Client: What chemical problem does this site on a bacterial nucleotidyltransferase domain-containing protein pose for a nanobody?

Target: MKSSAELDMVAGLADFLRSDENVIFAILFGSTAKGLSRKGSDLDVAISFREPPEGLEILAYIRSLSERAGRDVHLTILNSASALLRHQVMKYGRPITIKDRREYIGFREKTITDYQEYKYISGMNVYD

Starting nanobody: EVQLVESGGGLVQAGGSLRLSCVASGIIDDLYNMAWYRQPPGNERDWVATIVDDFPSYADSVKGRFTVSRDNAKNTLYLQMNSLEPEDTATYYCWDYDRKIWGQGTLVTVSS

Backbone model:
């Protein structure tokens, strides 16, 4: 029931994102990725693009995602996301489409490196 | 036509281990985007784990105890379940996101 509705939503998004040649990989994160989502909650989707959308293209893309998901979507464009945000997406997210393994592995490796640098510069504990 | 068949369920004591299998039959290219779900008695079906290509992800409740893997040569998806708890008692289902099909389920019962 609740998991069935979430399943249909995730499957629909996976279909849409797999068919979009501009998508390299996509990750579901936030409360939905943790299995705690409720009816009407925003869906957090992080995407790495070949050519990231800009300006009004972003709003159009969010609308397309929201139509496929049947609920409001918050889009994170990984191409320009901060090290902290990429770390959160990597740590707590679950991939739903990976169309280029090498790019995805590179993203994970770079995120680890960038996050350690972020922690060092910010004075945060490196071991956290 | 593709069918998914789960196996490996059974009765096990708390702290024990089980390995579930999900075998895909029929004409298939790949088990690319697959998941395990479970349905505890009297409850809704809950997400357990997903694997996309070779990249797994897990629900917080099973992280560190369960491992999902795939053997493409055998068209089989696995779920290794360690340190089982009574709360893991459920019927476990595999799901294929690309083909939008379920298996029939395999029952896991974890006793105190």
């Amino acid at each position: 029931m609740k998991s069935s509705a979430e399943l249909d939503m995730v499957a629909g998004l996976a279909d849409f994102l797999r068919s979009d040649e501009n998508v390299i990989f996509a990750i579901l994160f936030g409360s939905t990725a943790k299995g705690l989502s409720r009816k009407g909650s925003d869906l957090d989707v992080a995407i790495s693009f070949r050519e990231p959308p800009e300006g009004l293209e972003i709003l159009a893309y969010i609308r397309s995602l929201s139509e496929r998901a049947g609920r409001d979507v918050h889009l994170t464009i990984l191409n320009s996301a901060s090290a902290l945000l990429r770390h959160q997406v990597m740590k707590y997210g679950r991939p739903i489409t990976i169309k280029d393994r090498r790019e995805y592995i590179g993203f994970r490796e770079k995120t680890i490196t960038d996050y350690q640098e972020y922690k060092y510069i910010s004075g945060m504990n490196v071991y956290d | 036509e593709v069918q998914l068949v789960e196996s490996g369920g059974g009765l096990v004591q708390a702290g024990g281990s089980l390995r579930l299998s999900c075998v895909a039959s029929g004409i298939i290219d790949d088990l690319y985007n697959m998941a395990w779900y479970r349905q505890p008695p009297g409850n809704e079906r809950d997400w357990v784990a997903t694997i996309v290509d070779d990249f797994p992800s897990y629900a917080d409740s099973v992280k560190g105890r369960f491992t999902v893997s795939r053997d493409n040569a055998k068209n089989t998806l696995y779920l290794q379940m360690n340190s089982l708890e009574p709360e893991d008692t459920a019927t476990y289902y595999c799901w294929d996101y690309d083909r939008k099909i379920w298996g029939q389920g395999t029952l896991v019962t974890v006793s105190s």

Consultant: The binder has to satisfy exposed backbone, cover nonpolar side chains and accommodate charges, all close together. The target offers a strand from R94 to I98, a helix bearing L7, V10, A11, D15 and R18, and another bearing R101, Y104 and I105. Structures and binding changes alike are computed, not measured in a laboratory. Numbering is sequential along each chain and follows no antibody scheme.

Client: Does V52I, in the binder's CDR2, undermine what the starting design already does well?

Consultant: Yes, it is predicted to. V52 lies against the target strand from P95 to I98. Isoleucine adds just one carbon, but the variant has no reliable placement, so the cause is unclear. The starting design remains the parent, meaning the best design so far.

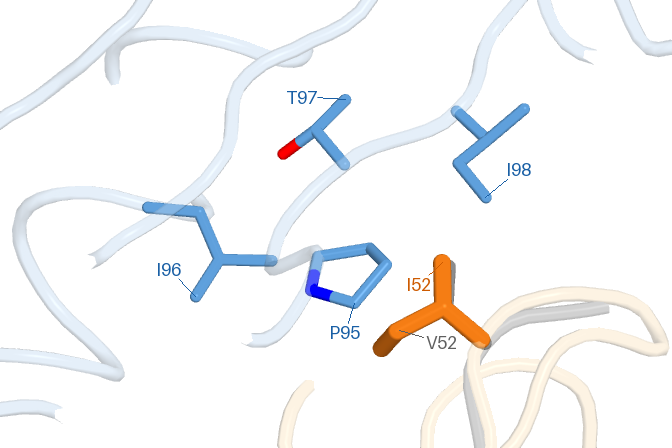
V52I overlaid on the parent's pose near P95 to I98, with the old side chain gray, the new one orange and target residues blue. In every panel, a dashed line is a polar contact in that particular model; a bond that most other predictions lack is treated as absent in the text.

Client: Predict the effect of Y32D/N33L, in CDR1, on complex formation.

Consultant: It is predicted to be disfavoured. Binder Y32 and N33 hydrogen-bond to the target backbone at I98 and I96, respectively. The variant's pose is uncertain. Aspartate is short and leucine's side chain cannot hydrogen-bond, so either substitution could be responsible.

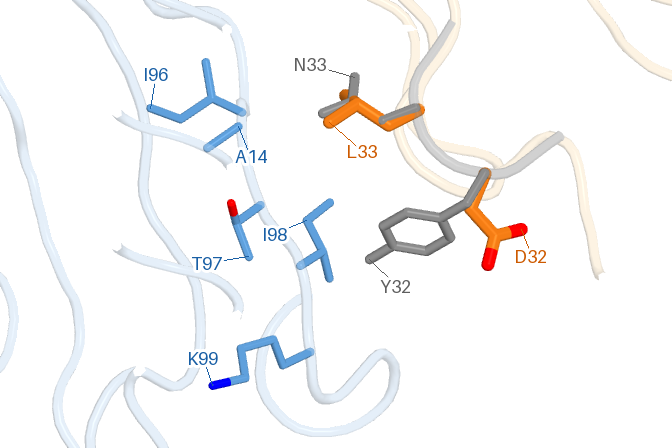
Y32D/N33L overlaid on the parent's pose near target A14 and I96 to K99.

Client: Does binding survive Y32P intact?

Consultant: No, predicted binding weakens, and no dependable pose emerges. Proline cannot reproduce tyrosine's hydrogen bond to target I98, and it may also constrain the loop.

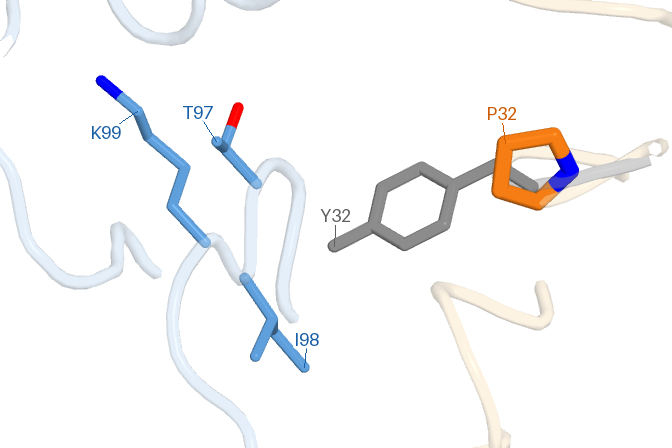
Y32P overlaid on the parent's pose near target T97, I98 and K99.

Client: Does N33Y undermine the parent's strengths?

Consultant: No, it builds on them, with a large predicted gain, and becomes the parent. The hydrogen bond to the target's I96 backbone gives way to packing against A14 and I96. Covering this nonpolar patch with a ring seems worth more than the polar contact.

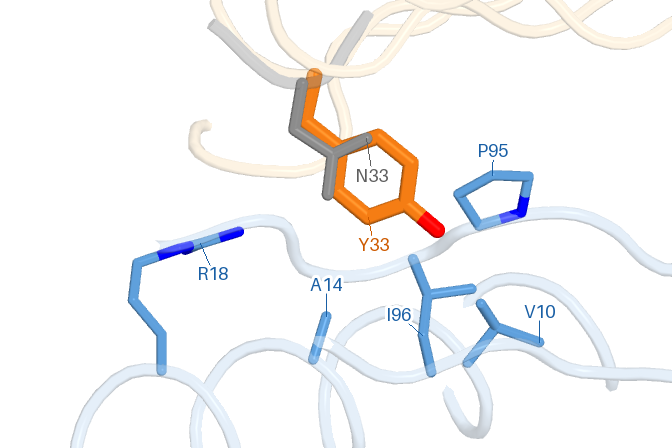
N33Y beside target V10, A14, R18, P95 and I96.

Client: What is expected of T50L/Y97F, in CDR2 and CDR3?

Consultant: Complex formation is predicted to be disfavoured, so the parent stays. Binder T50 only grazes target R94, whereas leucine rests against it. F97 keeps tyrosine's contacts with target L7, V10 and A11. These contacts do not explain the decline, although both substitutions remove a hydroxyl.

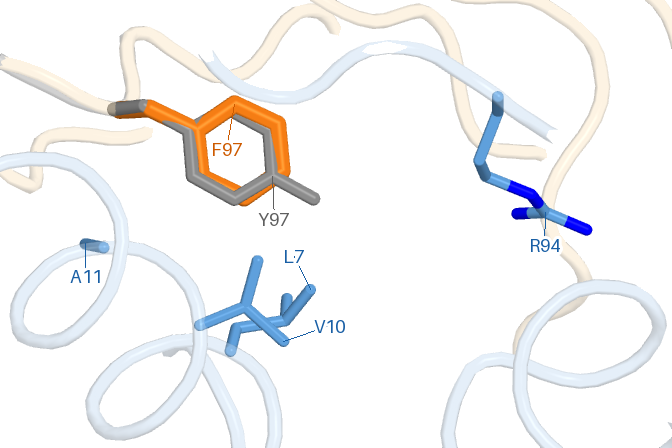
Y97F beside target L7, V10, A11 and R94.

Client: Does binding come through D54S/Y97I, in the same loops, intact?

Consultant: No, it is predicted to weaken sharply, leaving no trustworthy pose. Serine removes the charge behind D54's salt bridge to target R101, and isoleucine replaces the ring lying on target L7, V10 and A11. Their effects cannot be separated.

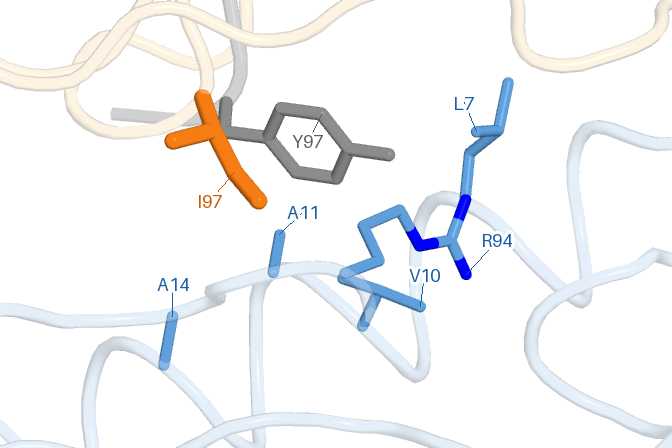
Y97I beside target L7, V10, A11, A14 and R94.

Client: Does S57Y, in CDR2, undermine what the parent does well?

Consultant: Yes, severely, according to the prediction. The small serine fits against target R94, while the variant cannot be placed with confidence. There may be too little room for a ring.

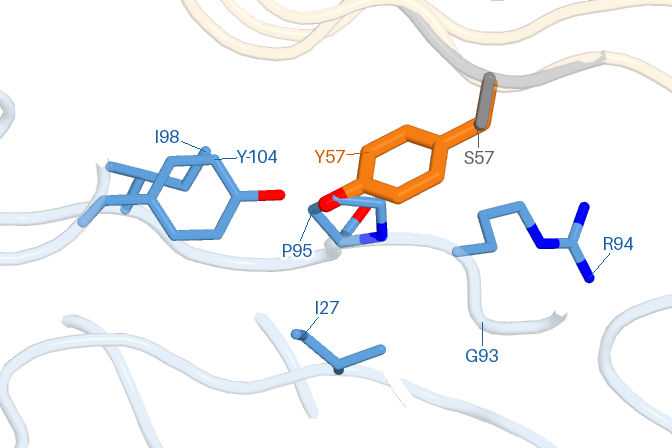
S57Y overlaid on the parent's pose near target G93, R94 and P95.

Client: Predict the outcome of Y33R/S57R.

Consultant: Complex formation is predicted to be strongly disfavoured, with the pose unresolved. One arginine replaces the ring covering target A14 and I96, and the other puts a long, positive side chain where serine meets target R94. Either mismatch could contribute.

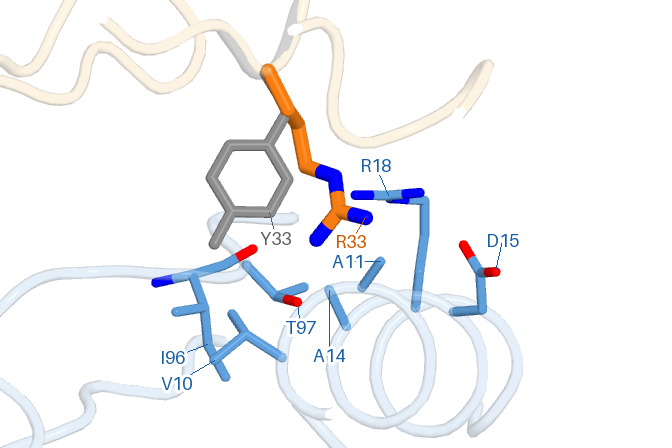
Y33R overlaid on the parent's pose near target A14, D15, R18 and I96.

Client: Does binding survive Y32G intact?

Consultant: No, modelled binding weakens. Glycine loses the hydrogen bond to target I98 and makes no lasting contact. Binder D53 also loses its packing and salt bridge with target R101, suggesting that Y32 helps position the neighbouring loop.

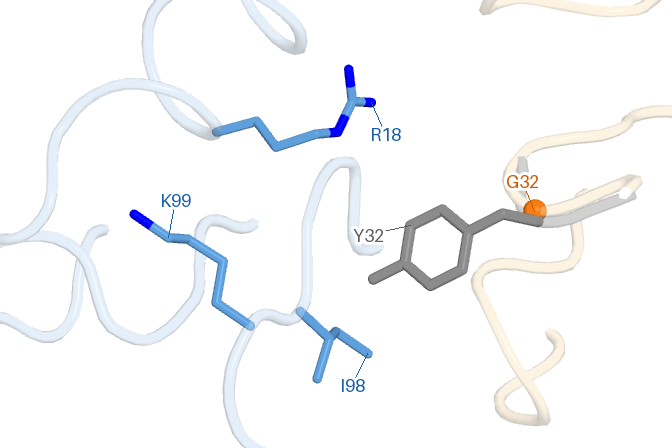
Y32G beside target R18, I98 and K99.

Client: Does K100S, in CDR3, undermine the parent?

Consultant: Yes, the predicted loss is large, and the variant has no convincing pose. K100 rests on target A11 in this parent, and forms a salt bridge with target D15 in the starting design. Serine probably lacks the reach and charge that suit this helix.

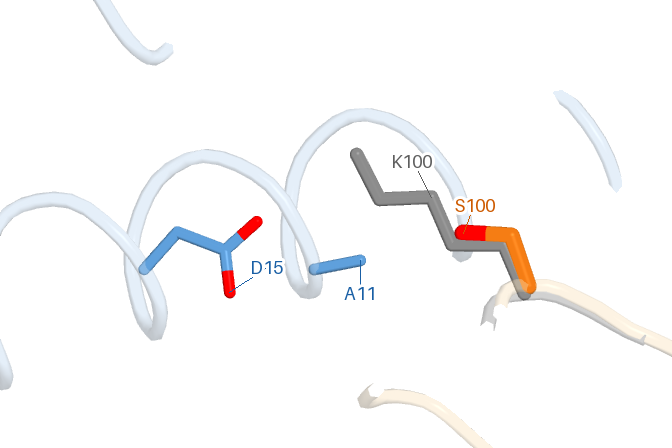
K100S overlaid on the parent's pose near target A11 and D15.

Client: How should Y32N affect complex formation?

Consultant: It is predicted to be disfavoured. The bond to target I98 disappears with no steady replacement, and binder K100 loses its packing on target A11. Asparagine can hydrogen-bond, but is presumably too short to do so here.

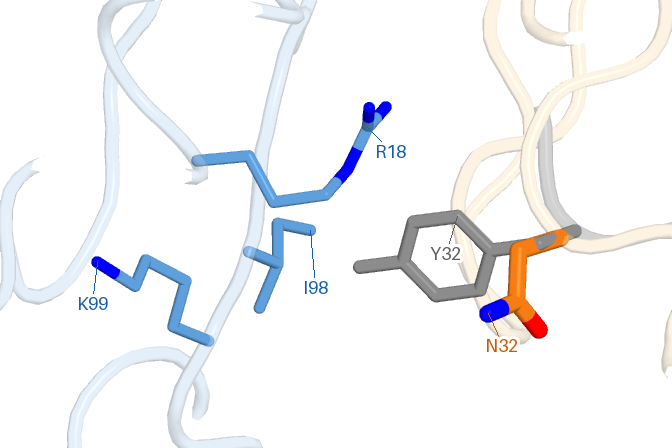
Y32N beside target R18, I98 and K99.

Client: Does binding withstand Y32L/Y97D?

Consultant: No, it is expected to weaken greatly, and the complex has no reliable geometry. Leucine lacks the hydroxyl for bonding to target I98, while aspartate brings charge to the position facing nonpolar target L7, V10 and A11. Both are plausible costs.

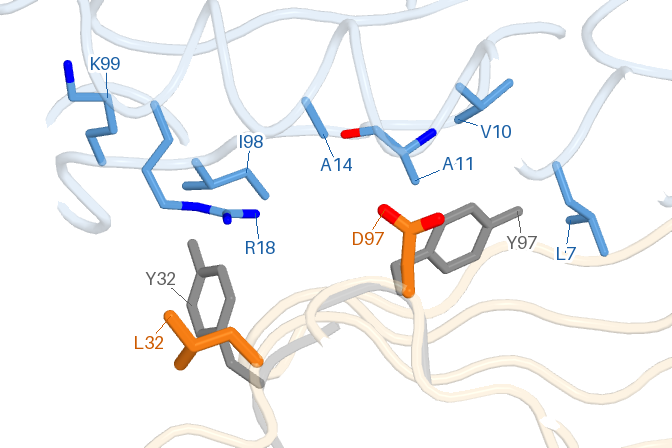
Y32L/Y97D overlaid on the parent's pose near target L7, V10, A11 and I98.

Client: Does F55S, in CDR2, undermine what the parent achieves?

Consultant: Yes, by a wide predicted margin. F55 nestles among target I98, R101, Y104 and I105. The variant's placement is uncertain, but a small polar side chain would probably leave that largely hydrophobic surface uncovered.

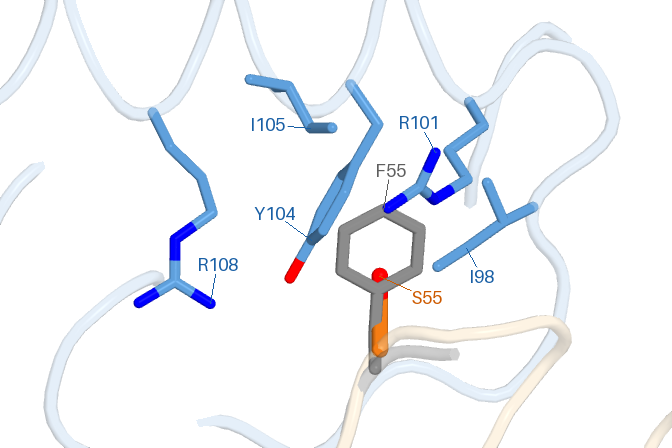
F55S beside target I98, R101, Y104, I105 and R108.

Client: Predict the outcome of S57D.

Consultant: Complex formation is predicted to be disfavoured. Where serine sits against target R94, aspartate only brushes G93 and R94. No salt bridge appears, so a nearby opposite charge seems insufficient without suitable geometry. The parent still carries only N33Y.

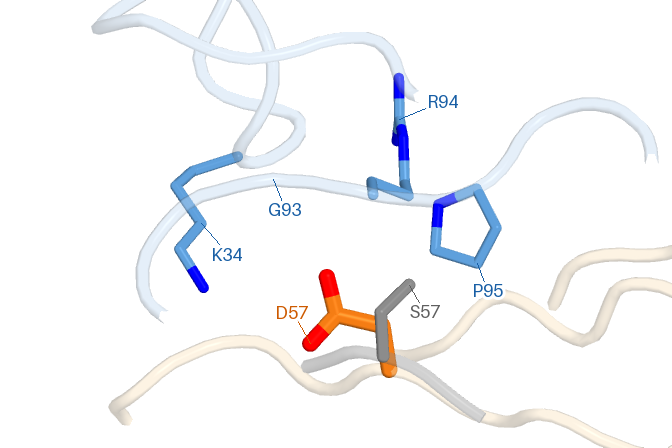
S57D beside target K34, G93, R94 and P95.

Client: Does binding survive T50Q intact?

Consultant: Yes, and it is predicted to improve. Threonine hardly reaches target R94, but glutamine lies against it and hydrogen-bonds to both R94 and the target's P95 backbone. Binder Y97 loses contact with target L7. Length combined with a polar tip probably explains the gain, since the earlier leucine offers packing alone. N33Y/T50Q becomes the parent.

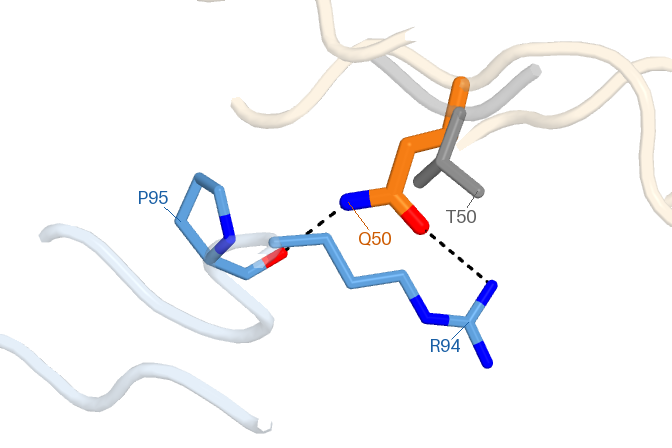
T50Q beside target R94 and P95.

Client: Does V52I/D53E, in CDR2, undermine this parent?

Consultant: No, it builds on it with a large predicted gain, and both substitutions are carried forward. I52 adds target P95 to valine's contacts with I96, T97 and I98. E53 gives up aspartate's packing and salt bridge with target R101 and leans on I98.

Elsewhere, binder Y37 gains packing and a hydrogen bond with target E6, binder D54 gains packing on R101, and binder D98 is no longer close to the like-charged target D15. Binder Y33 and K100 lose their contacts with target A14 and A11, respectively. The whole interface may be settling differently. Since V52I alone is unfavourable in the starting design, the difference could reflect D53E, the intervening substitutions or their combination.

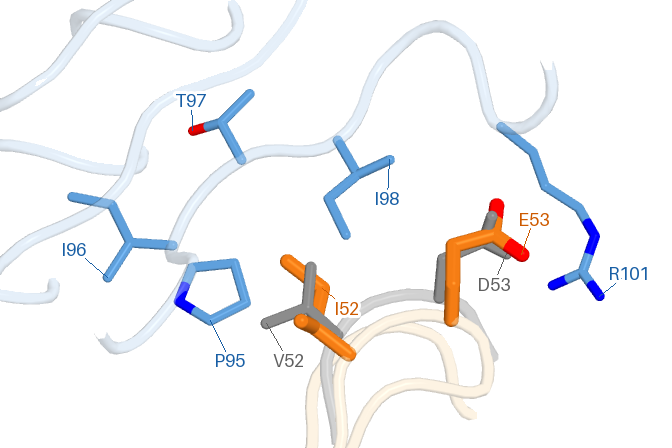
V52I/D53E beside target P95 to I98 and R101.

Client: What does S57L do to complex formation?

Consultant: It is predicted to be strongly disfavoured, so the parent stays. Leucine contacts target R94, as serine does. Binder Y33, Y97 and K100 regain target A14, L7 and A11, respectively, but framework Y37 loses its bond and packing with target E6, and framework Y93 leaves target M1. The extra bulk may shift the binder out of its improved seating.

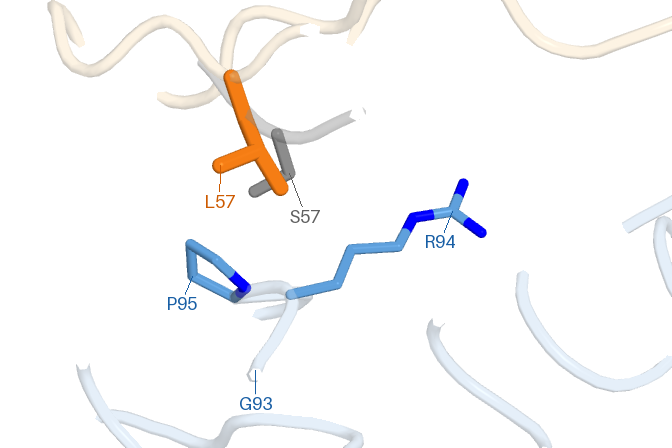
S57L beside target G93, R94 and P95.

Client: Which design comes out best overall?

Consultant: N33Y/T50Q/V52I/D53E, which has a confidently modelled interface and is predicted to bind far better than the start.

Its sequence: EVQLVESGGGLVQAGGSLRLSCVASGIIDDLYYMAWYRQPPGNERDWVAQIIEDFPSYADSVKGRFTVSRDNAKNTLYLQMNSLEPEDTATYYCWDYDRKIWGQGTLVTVSS

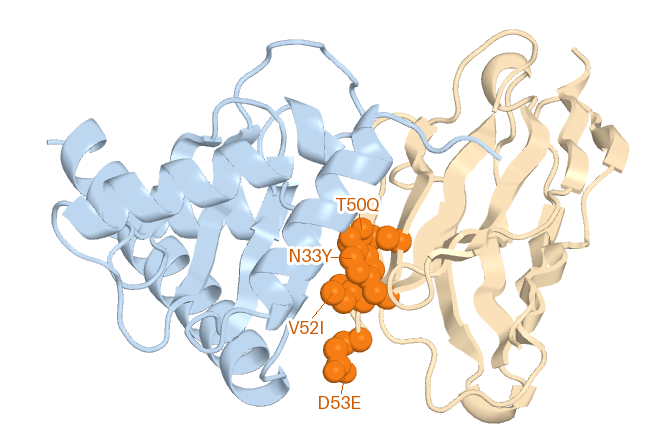
The whole complex, with the target pale blue, the binder pale orange and the N33Y/T50Q/V52I/D53E side chains as orange spheres.

Client: So what does this target want from a binder?

Consultant: Along the target strand, the predictions favour hydrogen bonds combined with nonpolar cover. Binder Y32 reaches the I98 backbone, Y33 lays a ring on I96, and the long, polar Q50 bonds to R94 and P95. Binder I52 and E53 pack along the strand, though they are supported only as a pair in this background. Beside them, acidic D54 pairs with target R101, and aromatic F55 covers target I98, Y104 and I105.

On the target's first helix, the favoured design sets aromatic Y37, W95, Y97 and W102 against the face formed by E6, L7, V10 and A11. Binder D98 and K100 pair with target R18 and D15, respectively. Among these binder residues, only K100 is varied alone.

The predictions favour keeping binder position 57 a small serine, and avoiding bulk or charge there. They also argue against replacing Y32 or trimming F55 or K100 to serine. Keeping Y97 is prudent but less certain, because each of its replacements comes with another substitution.